# Editing a minibinder against a DUF3990 domain-containing protein

The target is a DUF3990 domain-containing protein from Enterobacteriaceae.

Target sequence: MRIYHGSRALFDSFEPLFFGTGEGTGLAFWFIDNFDGADYHAHMISRLPVHTPRVYTCEFPDHLPVADLDASLSSQPKILERLWDTLPVELAFELPTEGRNWGTHLLTRWAVLSGKTGENSDLIDLLFSRCGIMGAHNLQGGCGNTRYKGRCTVIFAGAAHHIRILKTQEV

Starting minibinder: GLTEEEAEKIILSNGKEIFSKYGYSTEGLTYESVIETLKKNESQSPFITDLAEMVFDILDQVNQ

Predicted complex (target, then binder):
Amino acid sequence: MRIYHGSRALFDSFEPLFFGTGEGTGLAFWFIDNFDGADYHAHMISRLPVHTPRVYTCEFPDHLPVADLDASLSSQPKILERLWDTLPVELAFELPTEGRNWGTHLLTRWAVLSGKTGENSDLIDLLFSRCGIMGAHNLQGGCGNTRYKGRCTVIFAGAAHHIRILKTQEV
Amino acid sequence: GLTEEEAEKIILSNGKEIFSKYGYSTEGLTYESVIETLKKNESQSPFITDLAEMVFDILDQVNQ
């Protein structure tokens, strides 16, 4: 899977503790499916403070499980099967297979059952640590909520070693 | 165009909307804390991208 990362930093690998990718356990690195979206982001974040904007062209293995939070579970049967096999029975039994809100449902129910605060890091930790899901498309509603267009993908910090940087461009 | 004071007020008001949209607390949020969030965060997340876009659109209107 080809994915693009806009940054103001120069690095040769995605190290979970090197970048501010989020809060708490289950931190993630953010990508978009096209160069122009990453270029747009790199330019925005390189204005305060002023830095050299960069785009990293990356590859993530297609066989590794990445869930789509803006698609029904019935449309992604391998992810649905994995969730059924690995979630606590209380969550698995009530998991909605239709509609686009299964991630929000899962986070809300998991927060109640586990005493968590219901933040995105809680969902990331659940999906990675219990289900072995290595990333997610359209976390935070995806890039449809910004001026740049494309599919946003997060790769969870524990899976970051699977990310290969193919090219780094100053933009 | 906008004065710096007008831009700061708009950035704070719109910043509260964006923080809320992505599920973050707006309690105690100031113009300075909105700017500091951008300075400290390089994430390609929808939250940071939306915030940066709003801030720079408004700052570009100062004294136009």

All structures and outcomes here are computed predictions rather than experimental measurements.

## K39L

Predicted binding is weaker with K39L. In the binder's second helix, K39 lies against target L48 and hydrogen-bonds through its backbone to target R8. Leucine could in principle do both, but the mutant cannot be placed reliably, leaving the cause unclear. The starting design remains the running best.

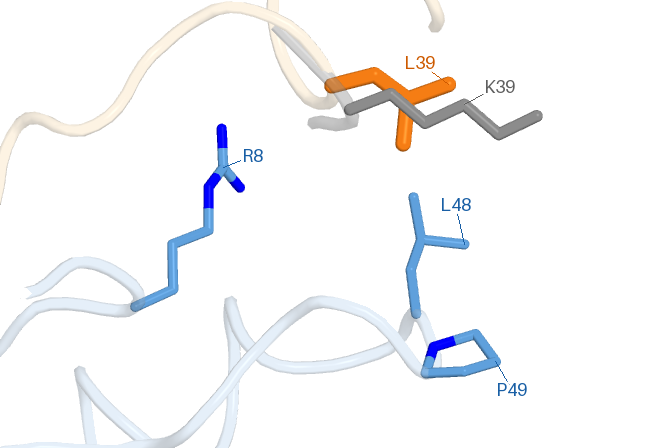
K39L beside target R8, L48 and P49, with the old side chain gray, the new one orange and target residues blue. The close-ups each come from a single predicted structure, whose polar contacts are dashed; a bond that most other predictions lack is treated as absent in the text.

## K39H, Q44E and D60E

This mutant is far less likely to bind, by the model, and has no dependable pose. The binder's loop residue Q44 normally hydrogen-bonds to the backbone of target Y4 and G6, amid target H5, W30 and H41. Glutamate lacks the amide donor and would bring charge into that pocket. That is a plausible cause, though K39H and D60E also alter contacts, the latter a salt bridge to target R47.

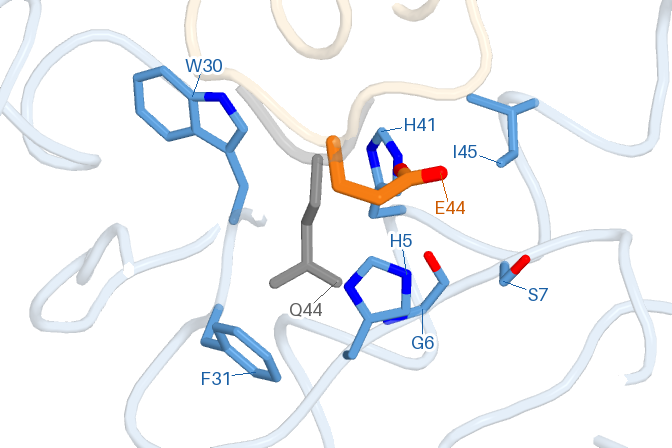
Q44E, laid onto the earlier design's pose, among target H5, G6, W30 and H41.

## N41S, I48M and T49M

Together these edits are predicted to improve binding, and the mutant becomes the running best. In the binder's third helix, T49 rests on target Y148, whereas the longer methionine also reaches target H41 and C143. M48 meets target E23, and S41 adds a backbone hydrogen bond to target R8. Binder S43 and S45 gain bonds to target E23, while binder E42 loses one to target H41. The broader contact probably helps, but no edit is isolated.

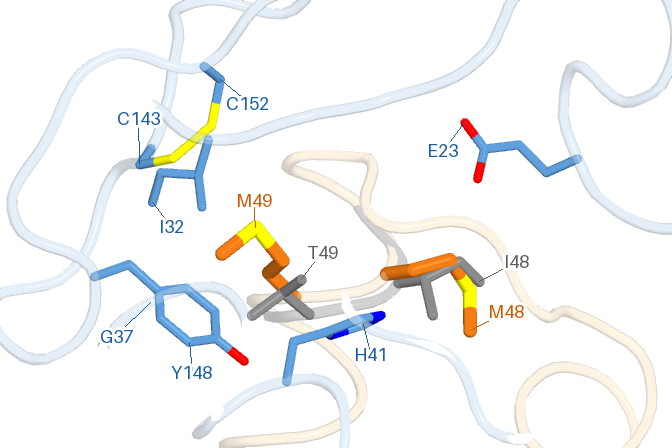
T49M and I48M with target E23, H41, C143 and Y148.

## S20E, K39A, E42D and Q64E

The mutant is inferior by the score and is dropped. Alanine gives up K39's packing on target L48 and P49 and its backbone bond to target R8. D42 gains hydrogen bonds to target S7 and H41, but the binder's loop serines lose theirs to target R8 and E23. Binder positions 20 and 64 make no lasting contact, though both edits add negative charge.

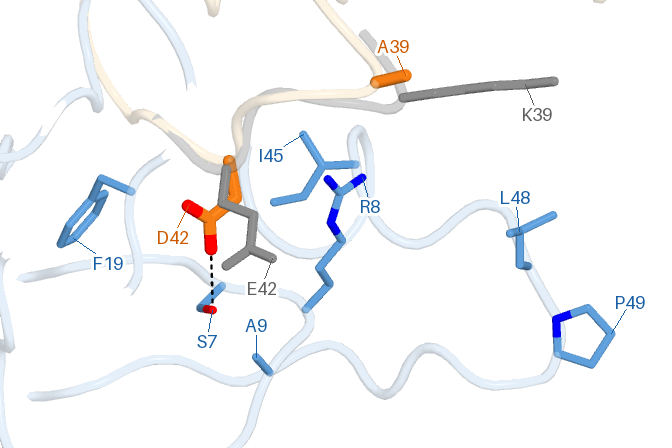
E42D and K39A near target S7, R8, I45 and L48.

## E42D

Alone, E42D is expected to enhance affinity, and it joins the running best. Where glutamate only leans on target R8, aspartate hydrogen-bonds to target S7 and the R8 backbone, packs against target I45 and restores the backbone bond to target H41. The shorter side chain seems to fit this loop site better, despite a few contacts lost elsewhere. The previous setback therefore probably came from its companion edits.

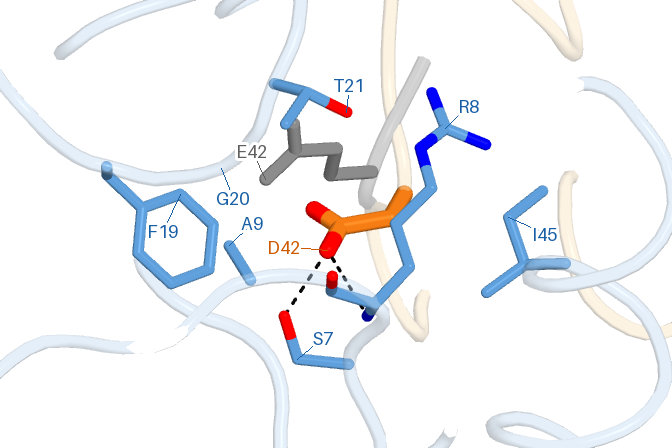
E42D beside target S7, R8 and I45.

## N14K, T37I, L38Y and K39L

Predicted binding is stronger, and all four edits are carried forward. Y38 keeps leucine's contacts with target R8 and I45, adds packing on target R47 and hydrogen-bonds to the backbone of target M44, a reach that suits a hydroxyl-tipped ring. L39 preserves lysine's contacts with target R8 and L48, so an edit unfavorable earlier is tolerated in this setting. I37 only grazes the target, and K14 makes no steady contact.

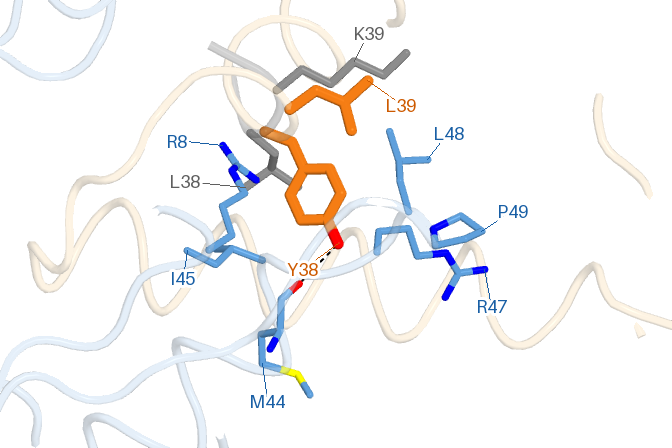
L38Y and K39L with target R8, M44, I45, R47 and L48.

## Y38D, F47I and E53K

This combination is predicted to impair binding severely, and no reliable pose emerges. Y38D removes the ring lying on target I45 and R47, and F47I the ring against target E23. E53K turns the salt-bridge partner of target R147 into a like charge. Any of these could be responsible.

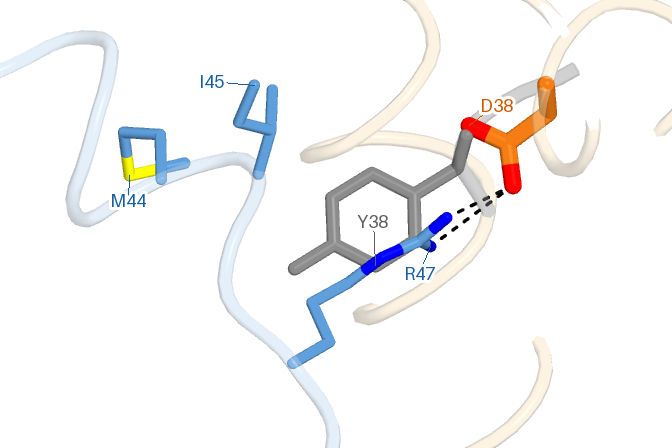
Y38D near target M44, I45 and R47.

## F19A, Y38A, D42N and D50E

The model rates this mutant much less likely to bind and cannot place it with confidence. Y38A strips away the tyrosine, while D42N neutralizes the carboxylate at target H5 and S7. These seem likelier causes than the edits at binder F19 and D50, which hardly reach the target.

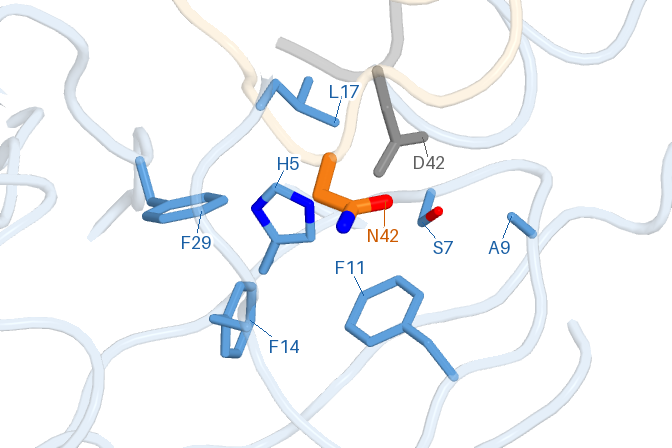
D42N beside target H5 and S7.

## Y38L, L39A and M49T

These edits are expected to reduce affinity sharply. Binder positions 38 and 39 keep their backbone bonds to target R8 but lose their other contacts. T49 trades target H41 and C143 for target M44 and Y148. Binder I35 and F56 pick up target L48, and D60 pairs with target R47, apparently too little compensation for three shortened side chains.

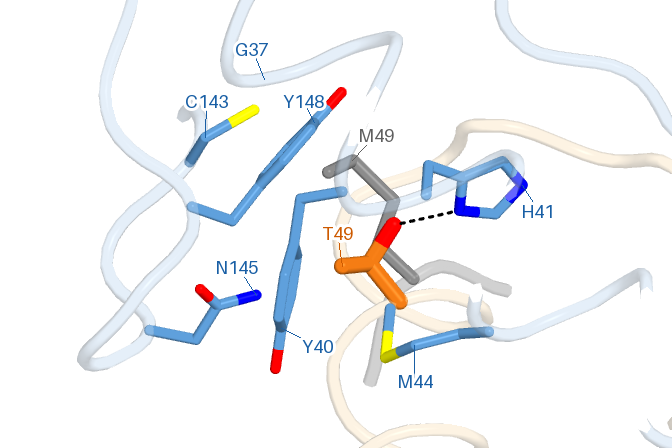
M49T among target H41, M44, C143 and Y148.

## F19M, S45F and A52V

Predicted binding is far weaker, with no trustworthy pose. Binder S45 sits against target W30 and hydrogen-bonds to target E23, while binder A52 touches target M44. Enlarging these small residues may crowd the interface, and phenylalanine also lacks serine's hydroxyl. F19M alters only a marginal contact.

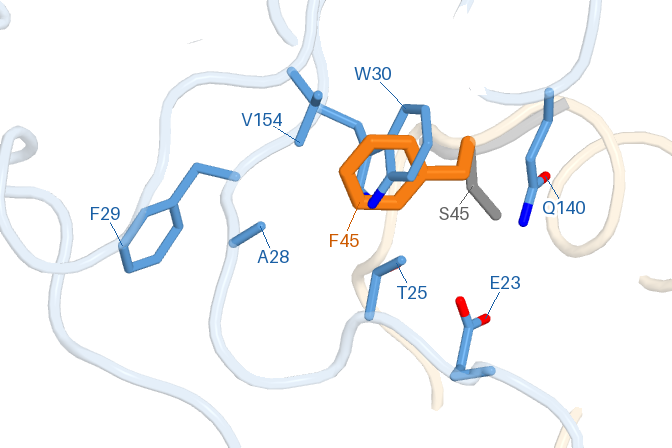
S45F, laid onto the earlier design's pose, near target E23 and W30.

## L39M, D50N, E53M and D60G

This mutant is greatly inferior by the score, and its placement is uncertain. Methionine cannot reproduce E53's hydrogen bond to target Y40 or its salt bridge to target R147. Glycine may also loosen the binder's third helix, and the effects of L39M and D50N cannot be separated out.

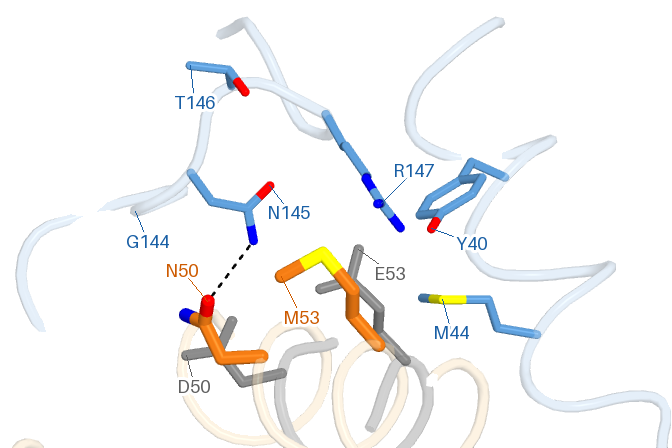
E53M and D50N near target Y40, N145 and R147.

## S41R, S45N, E53M and D60A

Predicted binding is again much weaker, without a convincing pose. The recurrence of E53M casts suspicion on it. However, S41R also puts a positive charge near target R8, and S45N enlarges the residue against target W30. Binder D60 has little contact to lose.

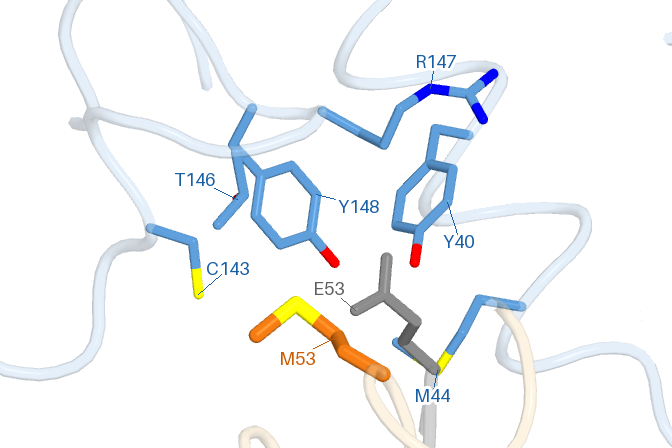
E53M with target Y40, M44 and R147.

## M48N, A52W and D57Y

The trio is predicted to impair binding heavily and yields no settled pose. Tryptophan may be too bulky where alanine meets target M44. The other edits replace M48, which packs on target E23, and remove D57's salt bridge to target R147, so the cause remains open.

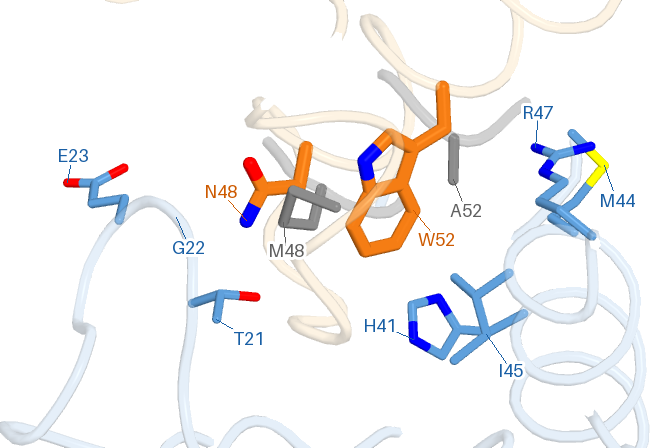
A52W and M48N near target E23, H41 and M44.

## F47S

F47S is expected to reduce affinity and is not kept. At the start of the binder's third helix, serine retains the backbone bond to target Q140 and even adds a second hydrogen bond to it. The ring's packing on target E23 disappears, however, suggesting that this bulk is worth more than the extra polar contact.

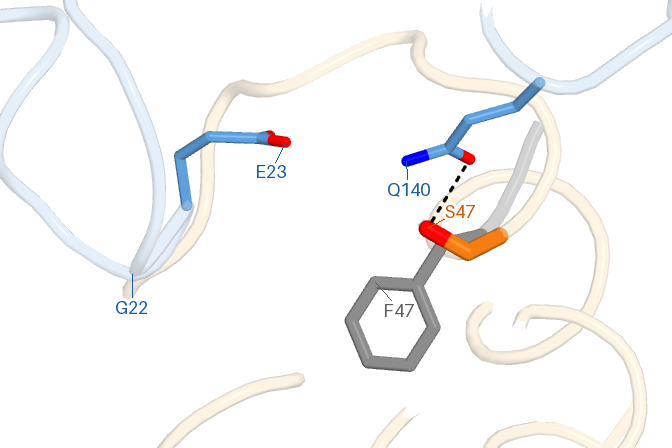
F47S beside target G22, E23 and Q140.

## I37M, Y38F, K40A and E53R

By the model, this mutant is far less likely to bind, and its pose is unresolved. Y38F removes the hydroxyl that probably bonds to the target's M44 backbone, while E53R sets an arginine opposite target R147. Both are more plausible causes than the edits at the peripheral binder residues I37 and K40.

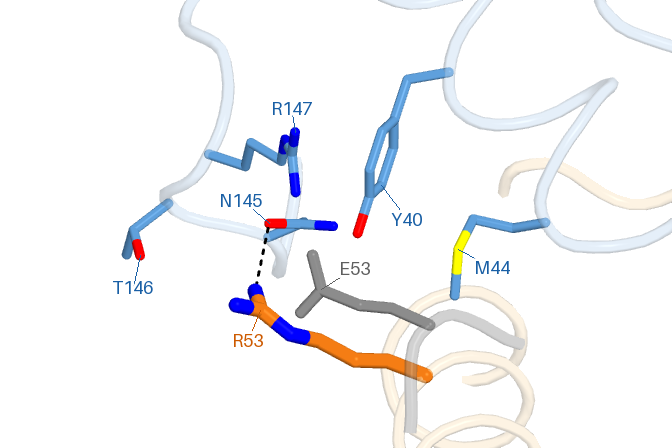
E53R near target Y40, M44 and R147.

## G15A, F19Y and D57Q

This mutant is superior by the score and becomes the running best. The contacts do not explain why: A15 and Y19 make no steady contact, and Q57 exchanges the salt bridge to target R147 for a glancing touch on target Y40. Alanine may stabilize the binder's first helix, but that is conjecture. The salt bridge, at least, appears dispensable.

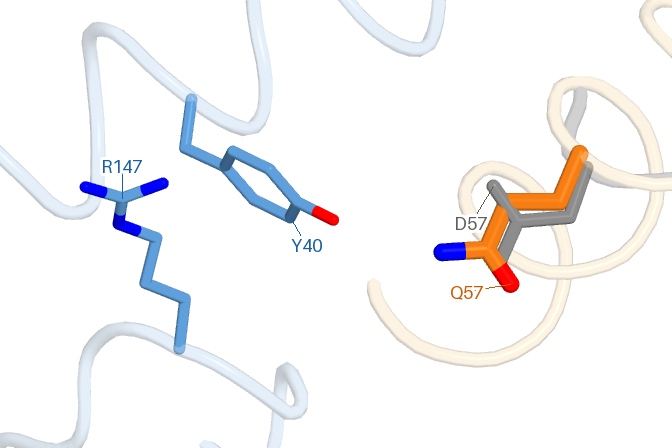
D57Q with target Y40 and R147.

## D42T, S43K and M49Y

A large drop in affinity is expected, and the model finds no reliable placement. D42T removes the carboxylate at target S7, and S43K adds a long, charged side chain where the loop's backbone bonds to target H41. M49Y puts a rigid ring where flexible methionine fits against target H41 and C143. Their effects cannot be untangled.

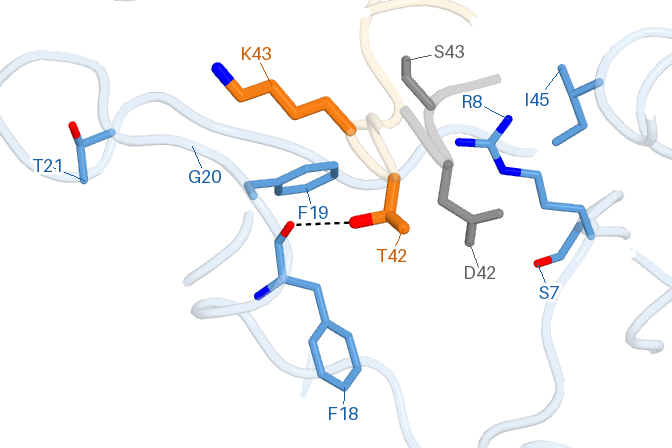
D42T and S43K near target S7, R8, F19 and I45.

## Y38M

Predicted binding is weaker with Y38M, so tyrosine stays. Methionine keeps the backbone bond to target R8 but loses the bond to target M44 and the packing on target R47. Binder L59 also loses its backbone bond to target R47, although binder D60 gains a salt bridge there. This single edit suggests that a flexible hydrophobic chain cannot replace the ring and hydroxyl.

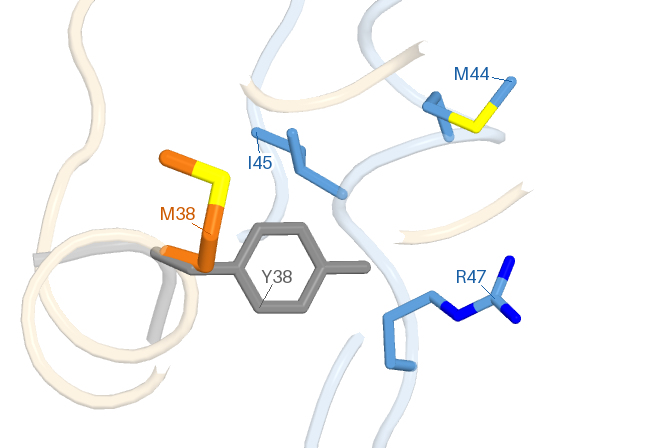
Y38M beside target M44, I45 and R47.

## The final design and what the target favors

The best design overall carries N14K, G15A, F19Y, T37I, L38Y, K39L, N41S, E42D, I48M, T49M and D57Q. Its predicted binding is far stronger than the starting design's, and its interface is modelled with confidence.

Final sequence: GLTEEEAEKIILSKAKEIYSKYGYSTEGLTYESVIEIYLKSDSQSPFMMDLAEMVFQILDQVNQ

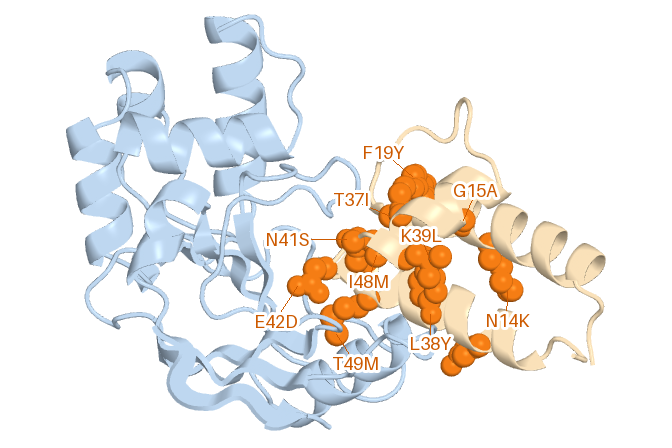
The whole final complex, with the target pale blue, the binder pale orange and side chains that differ from the start as orange spheres.

The predictions favor a compact, polar binder loop, with D42 bonding to target S7, Q44 to the backbone of target Y4 and G6, and small S45 and P46 against target W30. The backbone of binder residues 38, 39 and 41 holds target R8, while binder Y22, Y24 and F47 meet target Q140.

Single edits support aspartate at binder position 42, tyrosine at 38 and phenylalanine at 47. Combined edits suggest keeping a long side chain at 39, methionine at 49 against target H41 and C143, alanine at 52 against target M44, and glutamate at 53 for target Y40.

The predictions discourage giving up the rings at binder positions 38 and 47. More tentatively, they argue against bulk at 45 or 52, charge at 44, and a basic or nonpolar residue at 53.